Ranking nanobody variants against a lipocalin-like protein

The target is a lipocalin-like domain-containing protein from Hymenobacteraceae.

Target sequence: MKNYPLLLLLFCATLFTTACSKDDEDPAPTKEEMVQNKRWQITGFTVSNILIGTIDYYASLESCQKDNYLEFKPGNVLLANEGATKCDPAAPQQTQGTWKIEGDVMTLSAPGLTAGLPVTELKLTIKELTATTLTADFNESISGLPVTGTVKMTAM

Starting nanobody binder, numbered sequentially along the chain: EVQLVESGGGLVQPGGSLRLSCAASGFTFSHNSMGWFRQAPGQEREFVAWIYFDGSSTYYSDSAKGRFTISRDNAKNTVYLQMNSLKPEDTGVYFCAKARMFPIYPAEYDSWGQGTQVTVSS

A model of the two together, with the target as the first chain:
Amino acid sequence: MKNYPLLLLLFCATLFTTACSKDDEDPAPTKEEMVQNKRWQITGFTVSNILIGTIDYYASLESCQKDNYLEFKPGNVLLANEGATKCDPAAPQQTQGTWKIEGDVMTLSAPGLTAGLPVTELKLTIKELTATTLTADFNESISGLPVTGTVKMTAM
Amino acid sequence: EVQLVESGGGLVQPGGSLRLSCAASGFTFSHNSMGWFRQAPGQEREFVAWIYFDGSSTYYSDSAKGRFTISRDNAKNTVYLQMNSLKPEDTGVYFCAKARMFPIYPAEYDSWGQGTQVTVSS
């Protein structure tokens, strides 16, 4: 970024302080910027409720589901891709949904994203987001039962 | 296509035992949780038991706990329900069902067998 006007640098120079040079540094990336332009693959998925305890849902996924990935595009466009293998050969290679981030909450909606879950959107509370890792928790009500869990994604 | 075929039902006296089997085909059995439900005449389907895809976790209704045991054999694509100490209120049609995650609600199961009749009477 040259996100700072030259005039701002001149103000700092006229004050002759090191504090002005800090105003020229690029800000840390936003959560939106950190998720965009990467292919995110689910690499962990746990589910908990009072009836069954905590189970490793990721272990139940087939290999053709595990190579799927998400791409976060500008304009809140979410692309869901079947990856190298498709579980249904007739399915489209890519489908489109939406994403948004508000504070620490990421909301995702895409065809097949909530397959097997009776919800239309997945609301995730971000716990960790780095250049290569995303860990988020969810808390849903399914048929009146609280269901919690953790999703882990890794940038490819 | 997904097929679930129950067997092992029949007529038994109170206090007796039955072992139900459910043969599965048309999907990757070893990656899917399974459940048993039952339905008495004029009643809604009632949850009985659930087993995780690898057998590491099970869950039972209050009426089944201590009397029924769900198990699976992933090499044979079969889930079982061992029913001991049977009571007249256990009478009904028993259904095997395929699920991925949630044990107790019929709406959370995406495939069902045709059922096998269990009758407990003297």

Every structure and every effect on binding described here comes from computation rather than experiment.

Problem: E108, in the binder's CDR3, rests against P118 in a target loop. Is a gain, a loss or no change predicted from E108V?

Solution: A loss, so the starting design remains the parent sequence. The variant cannot be placed reliably on the target, which leaves the cause open. A nonpolar neighbor like proline is apparently not enough to make valine suitable.

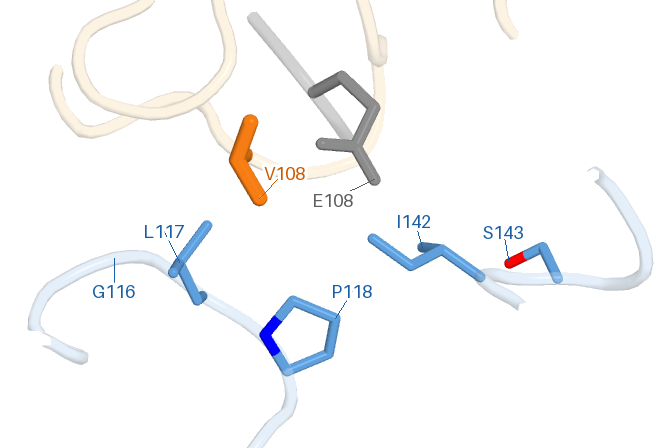
E108V, with the old side chain in gray, the new one in orange, and target residues including P118 and I142 in blue. Throughout, dashed lines are the polar contacts of just the one model drawn; only those that persist from model to model count as bonds in the text.

Problem: H31 in CDR1 hydrogen-bonds to the backbone of target S60 and L61 and touches E62. Would H31N be expected to outcompete the parent sequence?

Solution: No, plausibly it would lose, and it is dropped. No dependable binding pose emerges. Asparagine can also form hydrogen bonds, but may lack the reach or packing surface of the histidine ring.

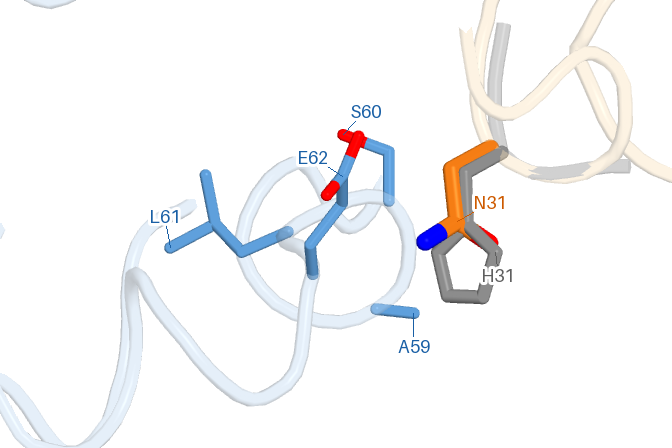
H31N beside target S60, L61 and E62.

Problem: F102 in CDR3 lies against the target's hydrophobic V47, L117, I142 and V147. Could F102L cost the binder some of its predicted grip?

Solution: No, the modelled grip tightens greatly, and F102L enters the parent sequence. Leucine contacts target N49, I142, L145 and V147, while binder Y105 gains target L145. A smaller, still hydrophobic side chain probably fits this patch more easily than the ring.

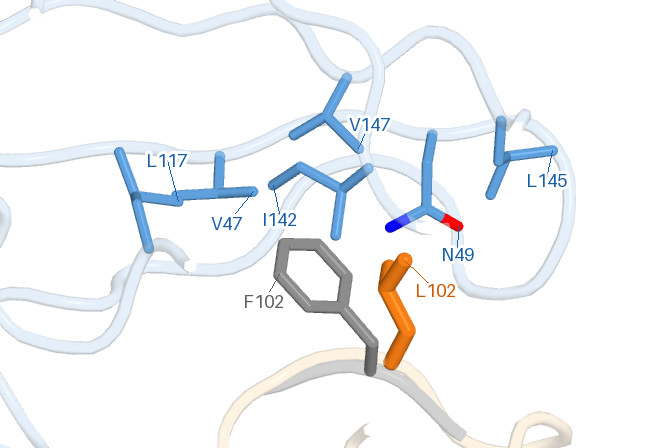
F102L among target V47, N49, I142, L145 and V147.

Problem: S56 in CDR2 has no lasting target contact, while Y105 in CDR3 touches target S143 and L145. Is S56D with Y105E likely to harm binding?

Solution: Yes, it is predicted to be very harmful, and neither edit stays. The variant has no trustworthy pose. A carboxylate beside target L145 could be costly, but the effects of the two new charges cannot be separated.

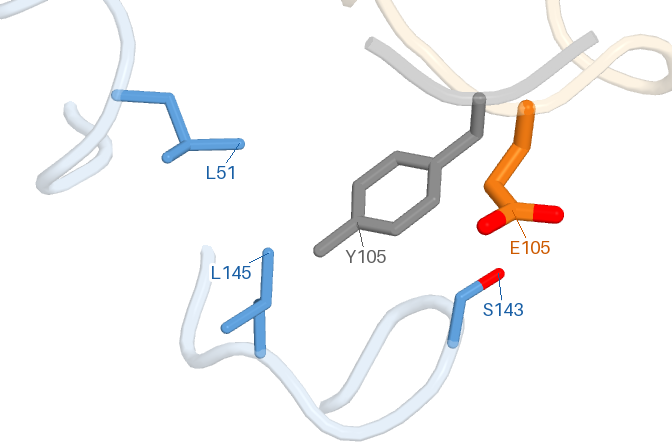
Y105E near target L51, S143 and L145.

Problem: Binder H31 bonds to the backbone of target S60 and L61, at the end of a helix, and leans on S60 and E62. Does H31K bring a predicted gain, loss or no change?

Solution: A large loss, so histidine stays. Lysine bonds to the backbone of target A59 instead and still touches S60, but lies near the target's positive K66. Binder E108 also loses a hydrogen bond to target S143. Charge repulsion and the altered bonds probably both contribute.

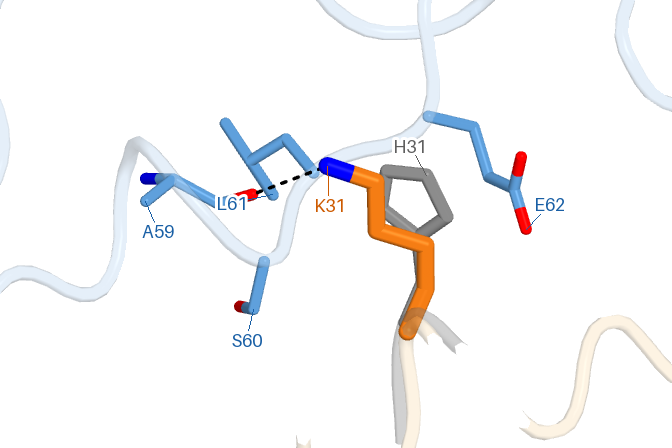
H31K beside target A59, S60, L61 and E62.

Problem: Y52 in CDR2 touches I55 on a target strand and hydrogen-bonds to the backbone of D56, while A107 in CDR3 has no regular partner. Would a variant with Y52F and A107E be expected to outcompete the parent sequence?

Solution: Yes, plausibly it would, and both edits are carried forward. F52 retains target I55 without the bond, and E107 hydrogen-bonds to target S143 as binder E108 stops doing so. Binder Y59 gains target I52, and binder L102 loses target N49. This variant alone cannot apportion the credit.

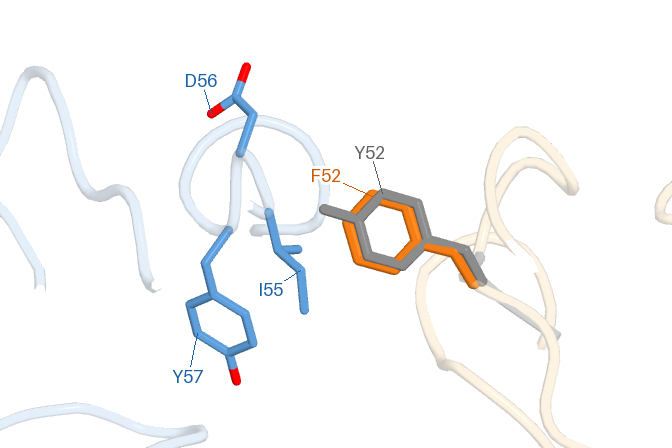
Y52F next to target I55, D56 and Y57.

Problem: P103 in CDR3 sits against L51 and I52 in a target loop. Could P103G loosen the modelled grip?

Solution: No, the predicted grip tightens, and the edit is kept. Glycine only grazes target N49 and I52, but binder W50 gains target I55 and binder R100 gains target G116. Binder L102 trades target I142, L145 and V147 for V47. Glycine's flexibility may let CDR3 settle more favorably.

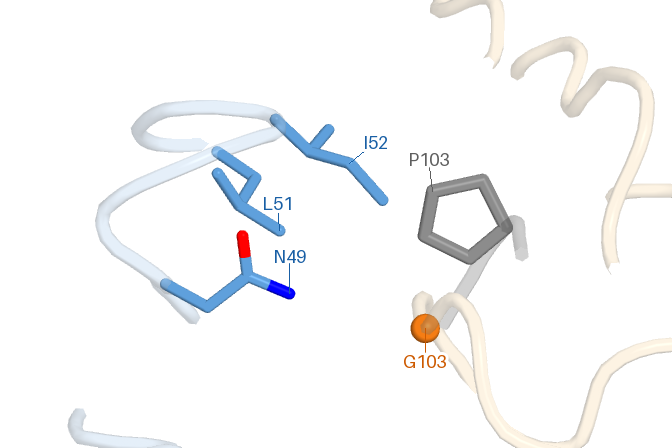
P103G by target N49, L51 and I52.

Problem: F53 in CDR2 covers A59 and S60 on a target helix, and R100 in CDR3 touches target G116. Is F53S with R100I likely to be harmful to binding?

Solution: Yes, the predicted harm is large, and both are discarded. S53 scarcely reaches target S60, and I100 meets target L117 and I142. The binder shifts, bringing its F52 and D54 onto the helix, while its T28 and H31 lose hydrogen bonds to target E62 and S60. Either edit could be unseating CDR1.

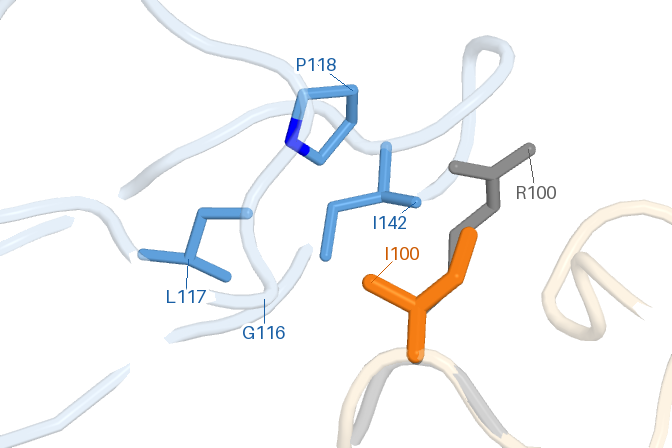
R100I near target G116, L117 and I142, with the old binder laid onto the new pose.

Problem: Binder F52 contacts target I55. Is the prediction for F52Y a gain, a loss or no change?

Solution: A loss, so phenylalanine remains. Tyrosine keeps target I55 and restores the hydrogen bond to the D56 backbone. That bond may not repay the cost of stripping water from the hydroxyl, so an extra hydrogen bond need not be an advantage.

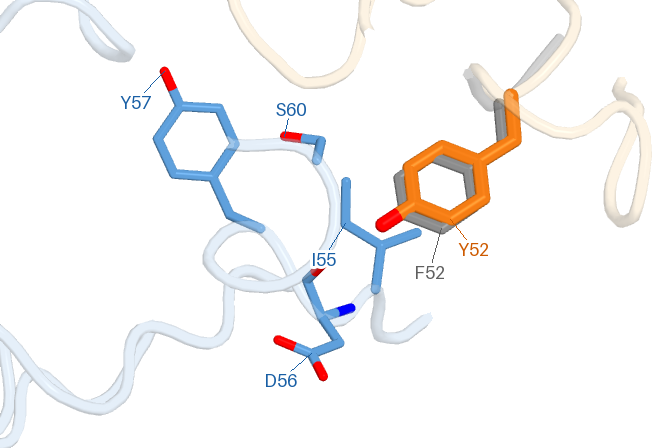
F52Y alongside target I55, D56, Y57 and S60.

Problem: Binder H31 bonds to the backbone of target S60 and touches E62, while binder E108 now rests on target I142. Would a variant with H31K and E108A be expected to outcompete the parent sequence?

Solution: No, plausibly it would lose by a wide margin, and it is set aside. Its placement is too uncertain to assign contacts. H31K already fares badly alone, so the result says little about E108A.

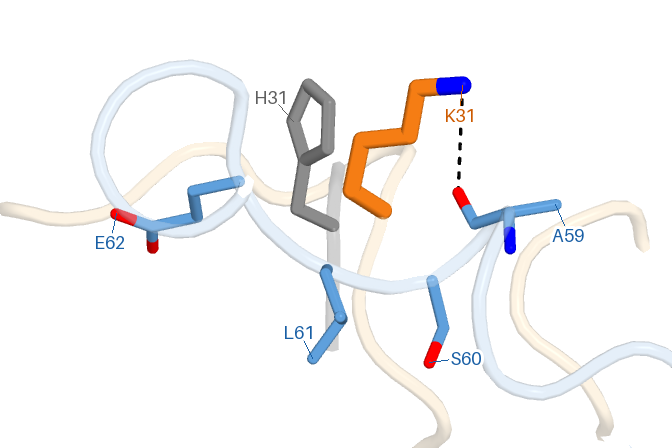
H31K with target residues A59 through E62.

Problem: S57 in CDR2 makes no consistent contact, and binder Y105 lies on target I142, S143 and L145. Could S57K with Y105T cost some predicted grip?

Solution: No, the computed grip tightens, and both join the parent sequence. K57 hydrogen-bonds to the backbone of target I52 and T54 and packs against I52, while T105 retains target S143 and L145. Binder R100 gains a bond to the backbone of target A115, and binder I104 reaches target I52. Lysine's long reach to backbone carbonyls is a plausible benefit, though neither edit is tested alone.

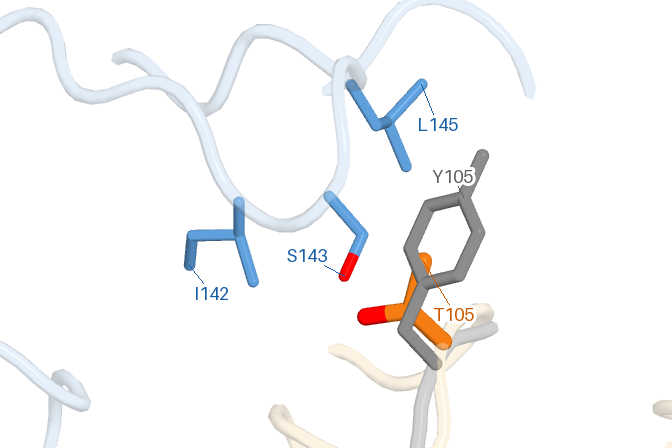
Y105T against target I142, S143 and L145.

Problem: Y59 in CDR2 presses on target L51 and I52, and binder G103 just brushes I52. Is Y59F with G103D likely to harm binding?

Solution: Yes, severe harm is predicted, and neither is retained. No convincing pose is found. Aspartate may restrict CDR3 and put charge against a nonpolar target loop, but the missing tyrosine hydroxyl could matter too.

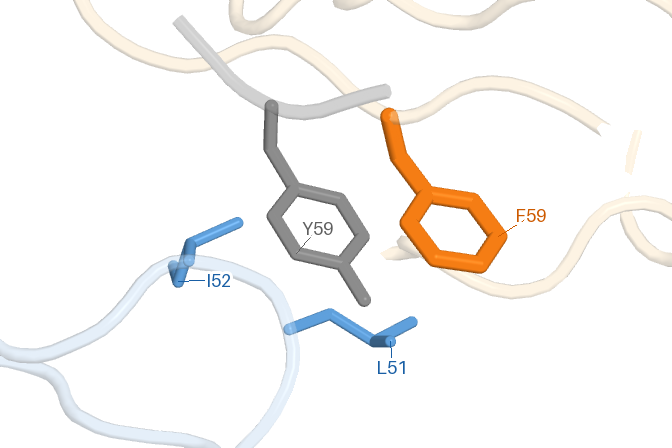
Y59F beside target L51 and I52.

Problem: Binder F53 touches target A59 and S60, while M101 in CDR3 nestles among target F45, V47, Y57, G116 and L117. Is a gain, a loss or no change expected from F53L with M101G?

Solution: A large loss, leaving the parent sequence unchanged. L53 contacts target Y57 and S60, while G101 only skims target G116 and P118. The pose moves: binder H31 bonds to target E62 instead of S60, and binder T28 loses E62. Removing methionine's hydrophobic packing is probably costly, although F53L may share the blame.

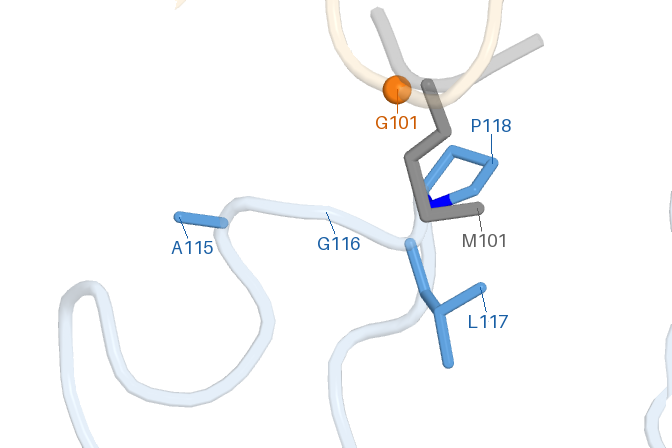
M101G near target A115 through P118, with the old binder superimposed on the new pose.

Problem: Binder R100 bonds through its own backbone to target Y57, bonds to the backbone of target A115 and touches G116. Would R100D be predicted to outcompete the parent sequence?

Solution: No, plausibly it would lose heavily, so arginine stays. Aspartate keeps target G116 but neither hydrogen bond, although binder W50 gains target I55. The short acidic side chain presumably cannot replace arginine as a donor and may also disturb the local backbone.

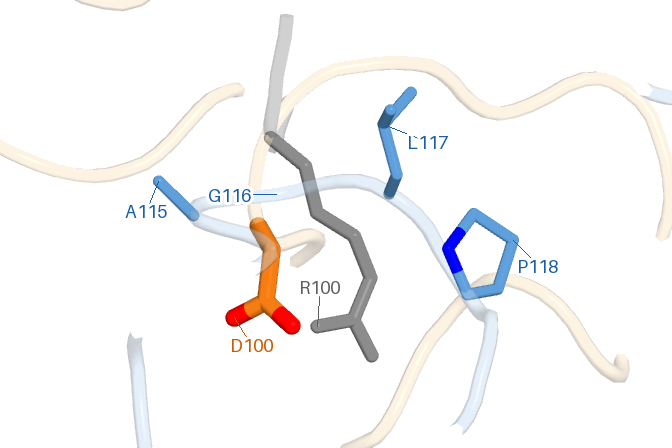
R100D facing target A115, G116, L117 and P118.

Problem: Binder L102 now contacts target V47, S48, N49, I52 and I55. Could L102E weaken the predicted grip?

Solution: Yes, the modelled grip loosens sharply, and leucine is retained. The variant has no reliable pose. Burying a charge among valine and isoleucine side chains is the likely difficulty.

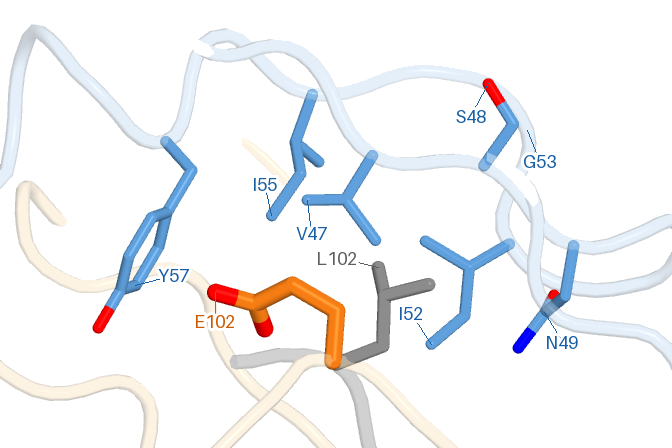
L102E amid target V47, N49, I52 and I55, with the variant laid onto the earlier design's pose.

Problem: Binder K57 bonds to the backbone of target I52 and T54, and binder M101 contacts target F45, V47, Y57, G116 and L117. Is K57S with M101F likely to be harmful to binding?

Solution: Yes, it is predicted to do considerable harm, and both are rejected. Serine loses the backbone bonds and hardly touches target I52 and I55. F101 exchanges target F45 for I142. Binder T105 gains a bond to target S143, but binder T28, R100 and L102 lose contacts with target E62, A115 and V47, respectively. The missing lysine, the stiffer ring or both may be responsible.

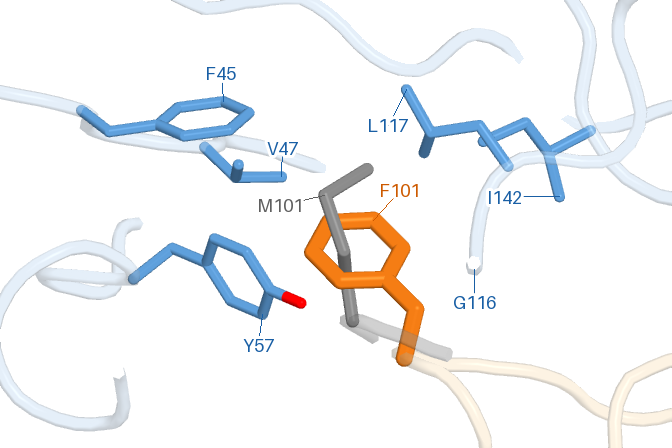
M101F among target F45, V47, Y57, L117 and I142.

Problem: Binder F53 rests on the target helix at A59 and S60. Is a gain, a loss or no change predicted from F53W?

Solution: A large loss, so phenylalanine is kept. Tryptophan touches the same residues, while binder H31 loses its packing against target S60 and binder W50 gains target I55. The larger ring may crowd its surroundings, but these modest changes do not explain so large an effect.

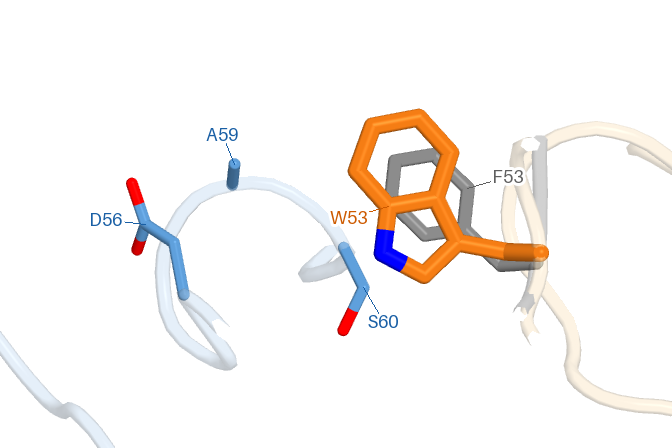
F53W by target D56, A59 and S60.

The best design overall carries Y52F, S57K, F102L, P103G, Y105T and A107E. It ranks far above the start in predicted binding, and its interface is modelled with confidence.

Final sequence: EVQLVESGGGLVQPGGSLRLSCAASGFTFSHNSMGWFRQAPGQEREFVAWIFFDGSKTYYSDSAKGRFTISRDNAKNTVYLQMNSLKPEDTGVYFCAKARMLGITPEEYDSWGQGTQVTVSS

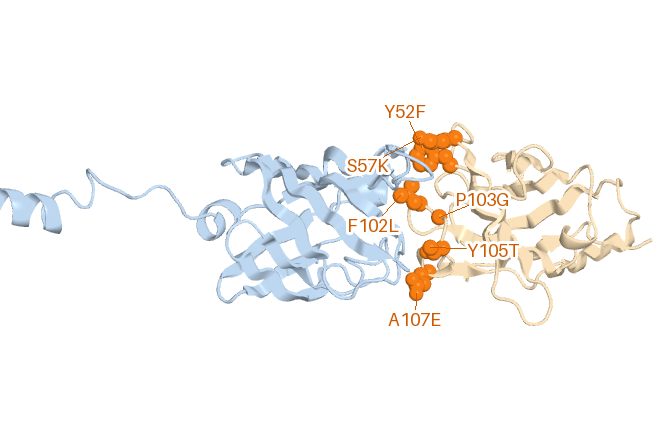
The whole final complex, with the target in pale blue, the binder in pale orange and the side chains that differ from the start as orange spheres.

The predictions favor a binder with a hydrophobic center. Binder M101 lies against target F45, V47, Y57 and L117, and leucine at binder position 102 is preferred to phenylalanine or glutamate, with flexible glycine next to it at 103. Binder W50, Y59 and I104 surround the target's L51 and I52 loop. Phenylalanine is preferred to tyrosine at binder position 52, against target I55, and to tryptophan at 53, against the target helix.

Around this center, the predictions favor polar side chains that reach the target's backbone: binder H31 to target S60, binder R100 to target A115, and binder K57 to target I52 and T54. Binder T28 bonds to target E62, while binder T105, E107 and E108 cover the target stretch from I142 to L145. Support for binder K57, T105 and E107 comes only from paired edits.

The predictions argue against asparagine or lysine at binder position 31, acidic residues at 100 or 102, and valine at 108. With less certainty, because the edits come in pairs, they also disfavor shrinking binder F53, replacing M101, or placing acidic residues at 56, 103 or 105.